# Mutating a minibinder against a Dyadobacter plasmid stabilization protein

The target is a plasmid stabilization protein from Dyadobacter.

Target sequence: MALKIIWSPRALDNFQNVIAYLEESWDEQVIRTFVKRTEKIIKIVAEHPEIFRLVSKKRQIREAVITKHNLLIYKATDTHILLLAIFDTRQHPRRKRIF

Starting minibinder: DEEEEEEEERLIRAIFNRLGGVNLLQAYLIRKFVRRFRRRRRHHHHHHHHEESEEERREFRAILRRLARGEITPEEAIEEIEALLA

Folding the sequences together gives this model.
Amino acid sequence: MALKIIWSPRALDNFQNVIAYLEESWDEQVIRTFVKRTEKIIKIVAEHPEIFRLVSKKRQIREAVITKHNLLIYKATDTHILLLAIFDTRQHPRRKRIF
Amino acid sequence: DEEEEEEEERLIRAIFNRLGGVNLLQAYLIRKFVRRFRRRRRHHHHHHHHEESEEERREFRAILRRLARGEITPEEAIEEIEALLA
């Protein structure tokens, strides 16, 4: 039922950069809350890959909101979910336009 | 050294691909230990014997390899890392 999750190197790097940003100003509980919310969104995507907004019909790329400042960008195939990026709009607004 | 860090980053990516859909919090905790261990290595370089540090680095990487291969659980890996860093 749930598709396998694969992290691209970009998505992993993005995730780690959001964590580093949060560590500068926030305590561990805030960071763990972000991680748990990201996990929840990924689980929903794995079970229902079509549920979130399509941002490229041609490439079948979708976005899911993690927080108001973080978007999960992913592509679903028949066998797996490829996590393409996690955008942090406060640091890298231009990266959204690449997709 | 750079080769050690490259292997650690490769193992972290493998661990995230294994855990990061279902056990992302545990993957995050493992990555946090990697950073803590790297900080500790830098302090040991300034103050302590290289031979002890090298043995700790070898054992740490072995734990990561076993976790990435599915030979131990994330909980077991965390326990082993905590014992190593004690």
């Amino acid at each position: 039922m749930a598709l396998k999750i694969i992290w691209s190197p970009r998505a992993l790097d993005n995730f780690q950069n959001v964590i580093a940003y949060l560590e500068e100003s926030w305590d561990e509980q805030v960071i763990r809350t972000f991680v748990k919310r990201t996990e929840k969104i990924i689980k929903i995507v794995a079970e229902h890959p079509e549920i979130f907004r399509l941002v490229s019909k041609k490439r079948q790329i979708r976005e899911a909101v993690i927080t108001k400042h973080n978007l999960l960008i992913y592509k679903a195939t028949d066998t797996h979910i490829l996590l393409l990026a996690i955008f942090d709009t406060r640091q890298h607004p231009r990266r959204k336009r690449i997709f | 050294d750079e080769e050690e860090e490259e292997e650690e980053e490769r193992l972290i990516r493998a661990i995230f691909n294994r855990l990061g859909g279902v056990n992302l919090l545990q993957a995050y905790l493992i990555r946090k230990f990697v950073r803590r261990f790297r900080r500790r290595r830098r302090h040991h370089h300034h103050h302590h014997h290289h031979e002890e540090s090298e043995e700790e680095r070898r054992e740490f990487r072995a734990i990561l390899r076993r976790l990435a291969r599915g030979e131990i659980t994330p909980e077991e890996a965390i326990e082993e890392i905590e014992a190593l860093l004690a």

All structures and binding effects here were computed rather than measured, so they may be mistaken.

## Mutant 1

G21A reduced predicted binding. The glycine, in the binder's first helix, had only grazed target I5, E39, I42 and K43. Alanine packed against I5, but binder N23 lost its backbone hydrogen bond to target E39. These small shifts offered no clear explanation, and the starting design remained the current lead.

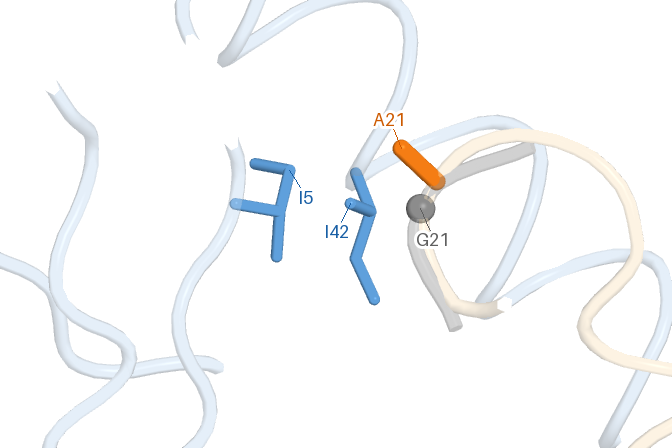
G21A beside target I5 and I42, with the old side chain in gray, the new one in orange and target residues in blue. Throughout, dashed lines are the polar contacts of just the one model drawn; a bond that most other predictions lack is treated as absent in the text.

## Mutant 2

With N23T, L25V and R35Q, predicted binding was weaker. The shorter V25 gained a backbone hydrogen bond to target E39 but no longer reached target R32. T23 lost its own bond to E39, and neutral Q35 gave up the salt bridge to target E23. Any of these losses could have contributed.

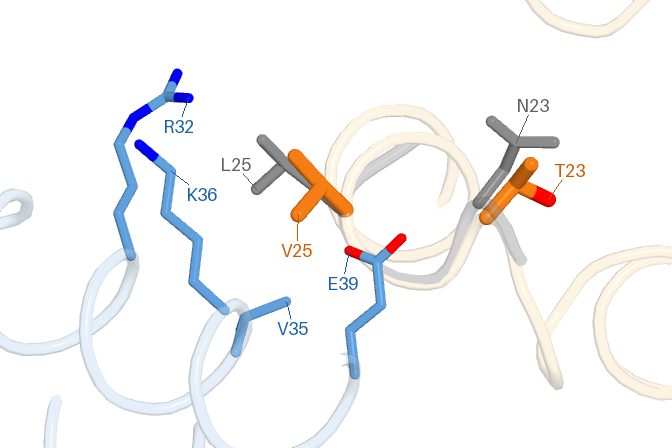
L25V and N23T near target R32, V35, K36 and E39.

## Mutant 3

F16I, N23M and L29F together were predicted to be severely damaging. No reliable pose emerged, so the new contacts were unknown. Binder F16 had rested against target W7, L12 and F15, and a branched isoleucine may cover that hydrophobic patch poorly, though the other mutations could also have been responsible.

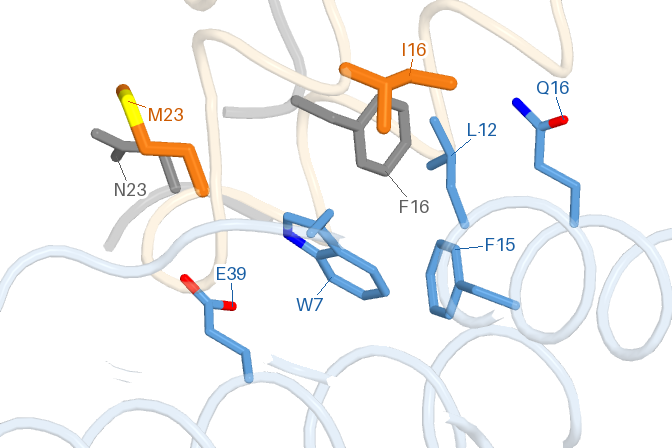
F16I and N23M with target W7, L12, F15 and E39.

## Mutant 4

Combining R13L, L19Y and K32R improved predicted binding, and this mutant became the current lead. Binder R13 had packed on target L12, while leucine reached W7 as well, plausibly a better match for that oily surface. Y19 made no lasting contact. Binder R32 preserved the salt bridge to target E28, although it sat near the like-charged target R32.

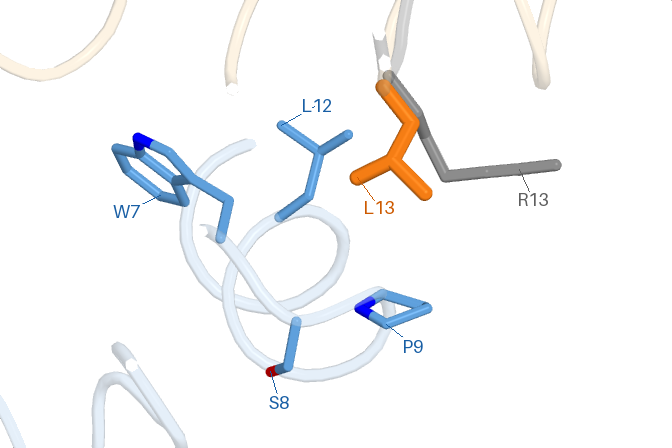
R13L against target W7, S8, P9 and L12.

## Mutant 5

G21I made predicted binding much weaker. Isoleucine packed against target I5, I42 and K43, which glycine had only brushed, but neighboring binder G20 lost its backbone hydrogen bond to target W7. The bulky side chain probably wedged the first helix away from the target's strand.

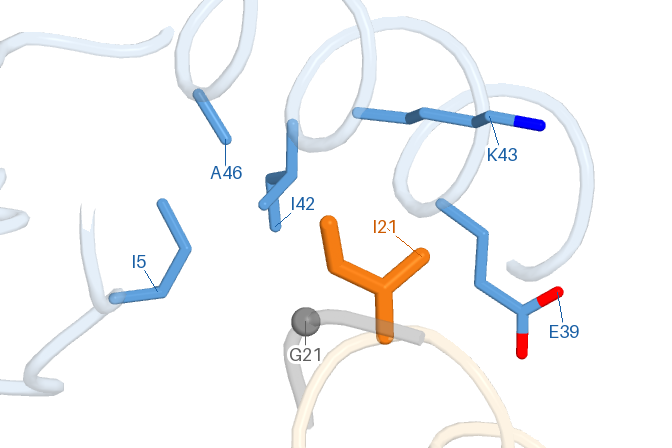
G21I among target I5, E39, I42 and K43.

## Mutant 6

Y28W was predicted to be tolerated, with essentially no change. This position in the binder's second helix faced the target's helices, where tyrosine had touched I19, I31 and V35. Tryptophan kept the latter two and exchanged I19 for F15 and R32, apparently an even trade. The current lead retained tyrosine.

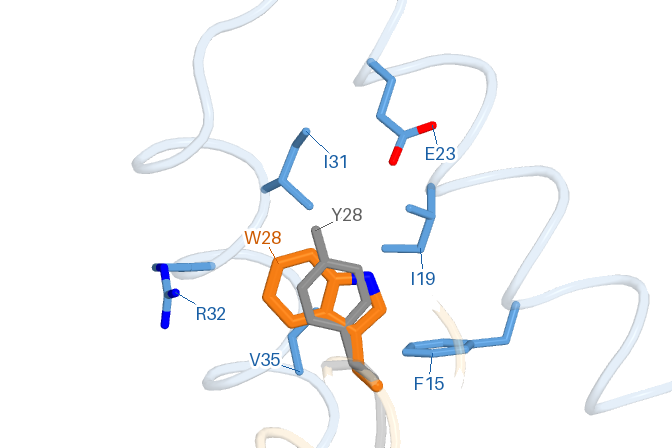
Y28W near target F15, I19, I31, R32 and V35.

## Mutant 7

F16M, G20W, N23R and L29Q were predicted to destabilize the complex. M16 lacked the phenylalanine's contact with target F15. W20 packed on target I5 but lost the backbone hydrogen bond to W7, and R23 lost the one to target E39. Binder L24 and Y28 also slipped off target V35, suggesting a shift across the interface.

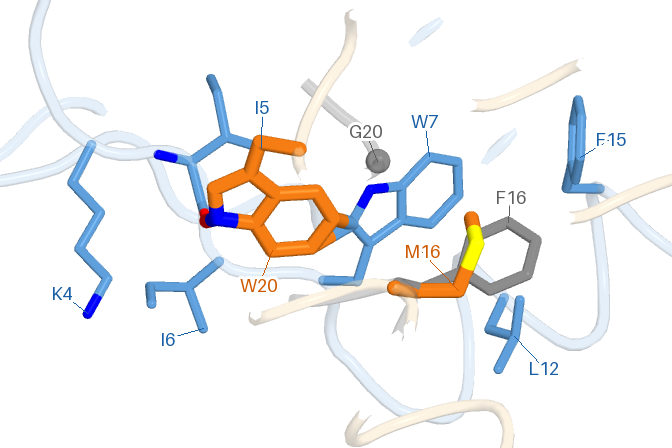
G20W and F16M beside target I5, W7, L12 and F15.

## Mutant 8

For G20I, L25M and R31H, predicted binding was sharply reduced. I20 packed on target I5 and W7, again at the expense of the backbone hydrogen bond. M25 added contact with target R32, while H31 held on to target Q16 but let go of target L12. Both substitutions at position 20 hinted that a large side chain obstructs close backbone approach.

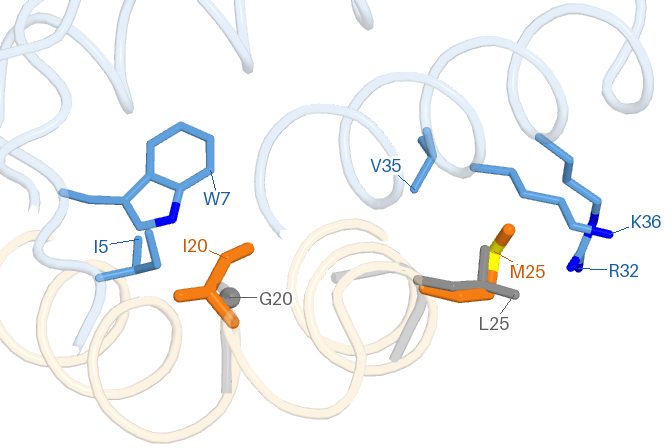
L25M and G20I with target I5, W7, R32 and V35.

## Mutant 9

Y28A was predicted to be advantageous and became the current lead. Alanine gave up target I19 and I31, settling against F15 and V35. Binder R32 now packed on target I19 and E23, formed a salt bridge with E23 and no longer sat close to target R32. Removing the ring probably gave this arginine room to find better partners.

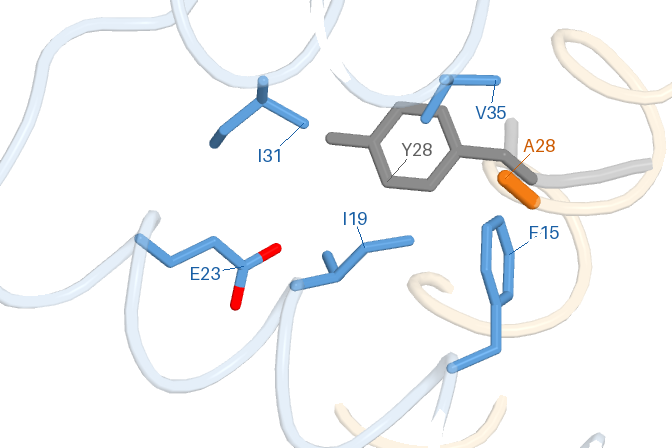
Y28A facing target F15, I19, E23, I31 and V35.

## Mutant 10

E9R, N23A and L25S weakened predicted binding. Positions 9 and 23 made little contact before or after. The clearest change was at binder position 25, where leucine had packed on target R32 and V35 and the small, polar serine only skimmed V35 and E39. Lost hydrophobic packing was the likeliest cause.

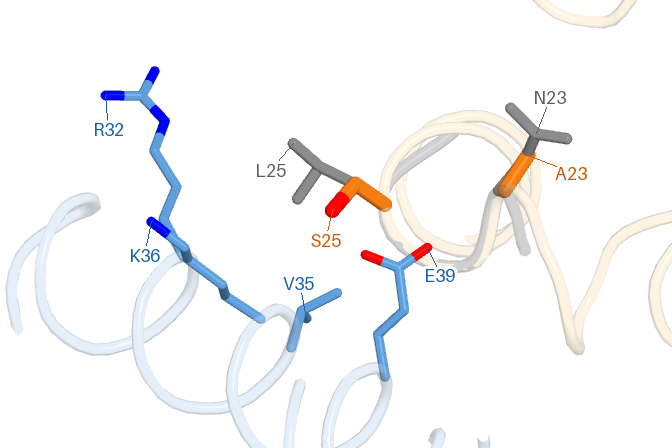
L25S and N23A near target R32, V35, K36 and E39.

## Mutant 11

With I15V, G21A, V22D and H44A, predicted binding was stronger, and all four entered the current lead. A21 packed on target I5, and binder N23 regained the backbone hydrogen bond to target E39 that had disappeared with Y28A. D22 stayed at the fringe of target E39 and K43, while V15 and A44 made no steady contact.

G21A alone had hurt the starting design, so its effect may depend on its surroundings, or the other mutations may have outweighed it.

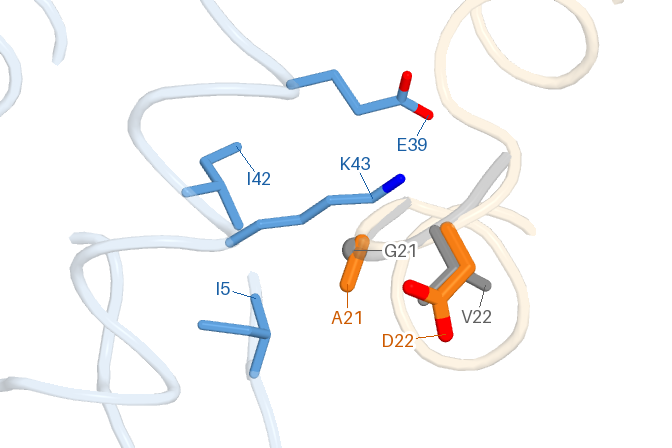
G21A and V22D beside target I5, E39, I42 and K43.

## Mutant 12

F16M, R32Q and R35W were predicted to destabilize the complex badly, leaving no trustworthy pose. In the current lead, binder R32 formed salt bridges with target E23 and E28, and binder R35 with E23. Neutral replacements could not supply that charge pairing, and losing the F16 ring may have compounded the damage.

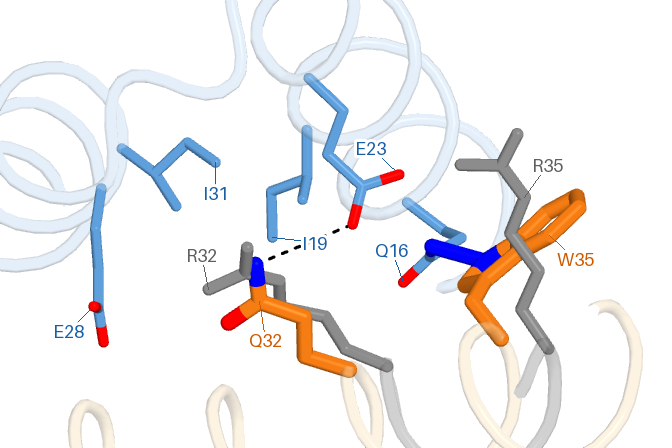
R32Q and R35W with target I19, E23, E28 and I31.

## Mutant 13

After F16M, N17H and L24K, predicted binding was far weaker. The pose was too uncertain to read. Binder L24 had nestled among target W7, F15, V35, T38 and E39, a largely nonpolar site where burying lysine's charge would probably be costly. The mutant also replaced N17, which had hydrogen-bonded to the backbone of target W7.

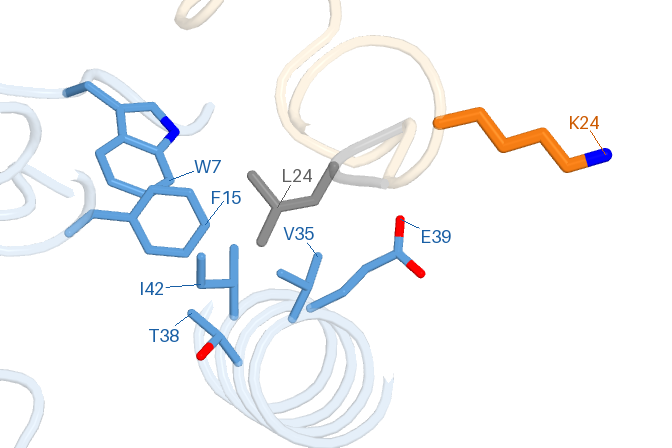
L24K laid onto the earlier design's pose, among target W7, F15, V35, T38 and E39.

## Mutant 14

I12L, N23A and R31V were predicted to stabilize the complex, making this the current lead. V31 kept the arginine's contact with target Q16 and added I19, a natural partner for a nonpolar side chain. Binder E9 gained a hydrogen bond to target Q16. These gains may have offset looser contact between binder L12 and target L12, and the loss of position 23's bond to target E39.

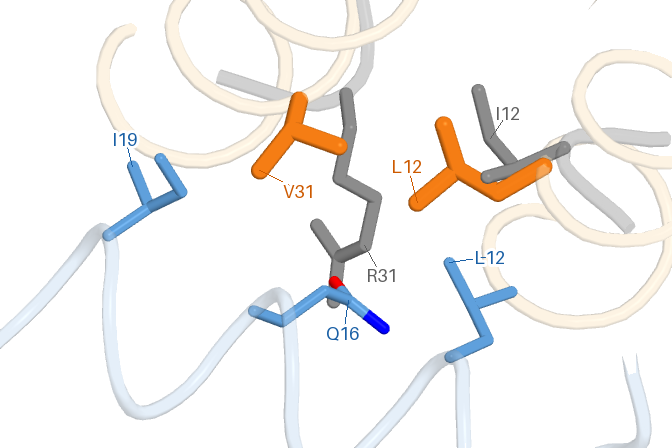
R31V and I12L near target L12, Q16 and I19.

## Mutant 15

E9R, L12Y and R35G greatly reduced predicted binding. R9 swapped the hydrogen bond to target Q16 for a salt bridge with target D13, and Y12 remained peripheral. G35 lost the packing on target A20 and E23 along with the E23 salt bridge, and glycine may also have loosened the helix. Binder G20's bond to target W7 disappeared too.

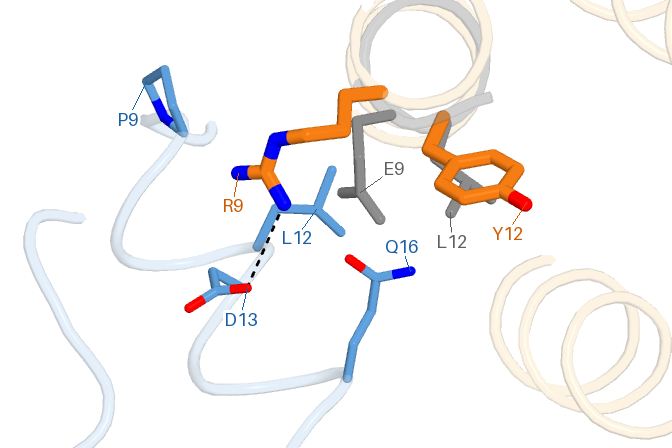
E9R and L12Y beside target P9, L12, D13 and Q16.

## Mutant 16

A28F was predicted to be damaging. Phenylalanine kept target F15 and V35 and added I19 and I31, but binder R32 lost its packing on target I19 and E23 and again lay near target R32. As with tyrosine, the ring seemed to occupy space that the arginine used better.

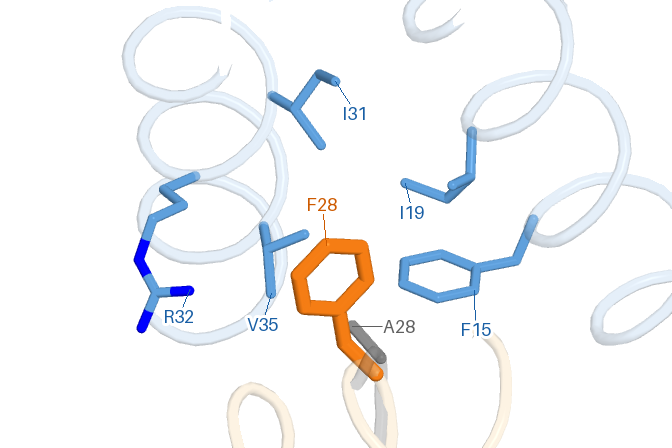
A28F among target F15, I19, I31, R32 and V35.

## Mutant 17

With L13F, F16L and L25M, predicted binding was reduced. F13 traded target W7 for S8, and L16 fell short of target F15. M25 picked up target R32 and binder V31 reached target F15, but these additions apparently did not make up for thinner coverage by the first helix.

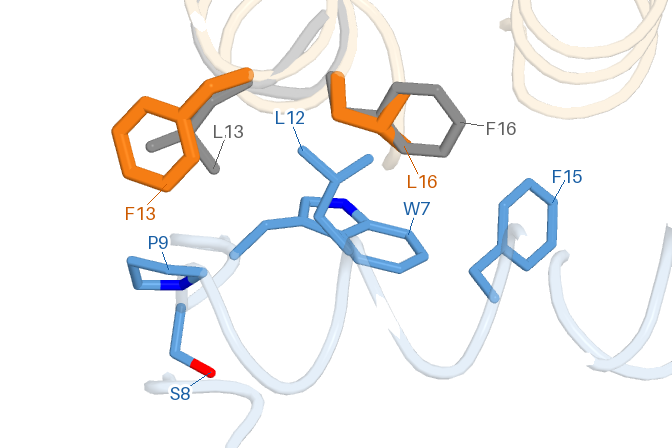
L13F and F16L against target W7, P9, L12 and F15.

## Mutant 18

E9N, F16Y, A28Y and R35M left predicted binding much weaker. Y16 kept the phenylalanine's partners, but N9 lost the hydrogen bond to target Q16 and M35 the salt bridge to target E23. With a ring back at position 28, binder R32 left target I19. Backbone bonds from binder G20 to target W7 and binder L24 to target E39 also vanished, so the blame could not be narrowed down.

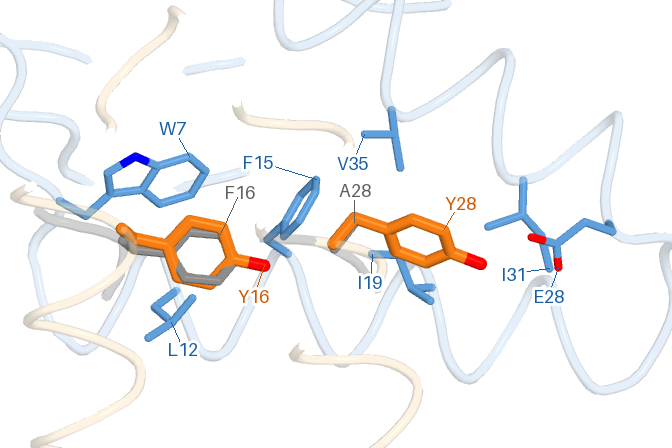
F16Y and A28Y with target W7, L12, F15, I19, I31 and V35.

## What this target wants

The best design was mutant 14, which carried the mutations from mutants 4, 9 and 11 along with its own. Its predicted binding was far stronger than the starting design's, and its interface was modelled with confidence.

Final sequence: DEEEEEEEERLLLAVFNRYGADALLQAALIVRFVRRFRRRRRHAHHHHHHEESEEERREFRAILRRLARGEITPEEAIEEIEALLA

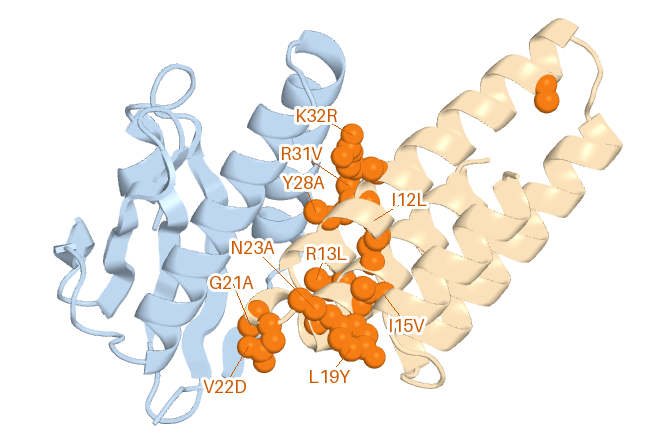
The final complex, with the target in pale blue, the binder in pale orange and side chains that differ from the start as orange spheres.

The predictions favored a hydrophobic core, with binder L13, F16 and L24 gathered around target W7 and its neighbors L12 and F15. Binder L25 covered target V35 and K36, and V31 met target Q16 and I19. Every mutant replacing F16, L24 or L25 fared worse, although each carried other mutations too.

Beside the target's strand, the predictions favored a close fit: binder N17 and G20 hydrogen-bonding to target W7, and nothing as bulky as isoleucine at position 21. At binder position 28, alanine beat tyrosine and phenylalanine in direct comparisons, and tryptophan only matched tyrosine.

At the edges, the preferred design set binder R32, R35 and R39 against target E23, with R32 also reaching target E28, and paired binder E9 with target Q16. The changes to avoid, on these predictions, were bulk at binder positions 20, 21 and 28, charged or polar side chains at 24 and 25, and loss of positive charge at 32 and 35.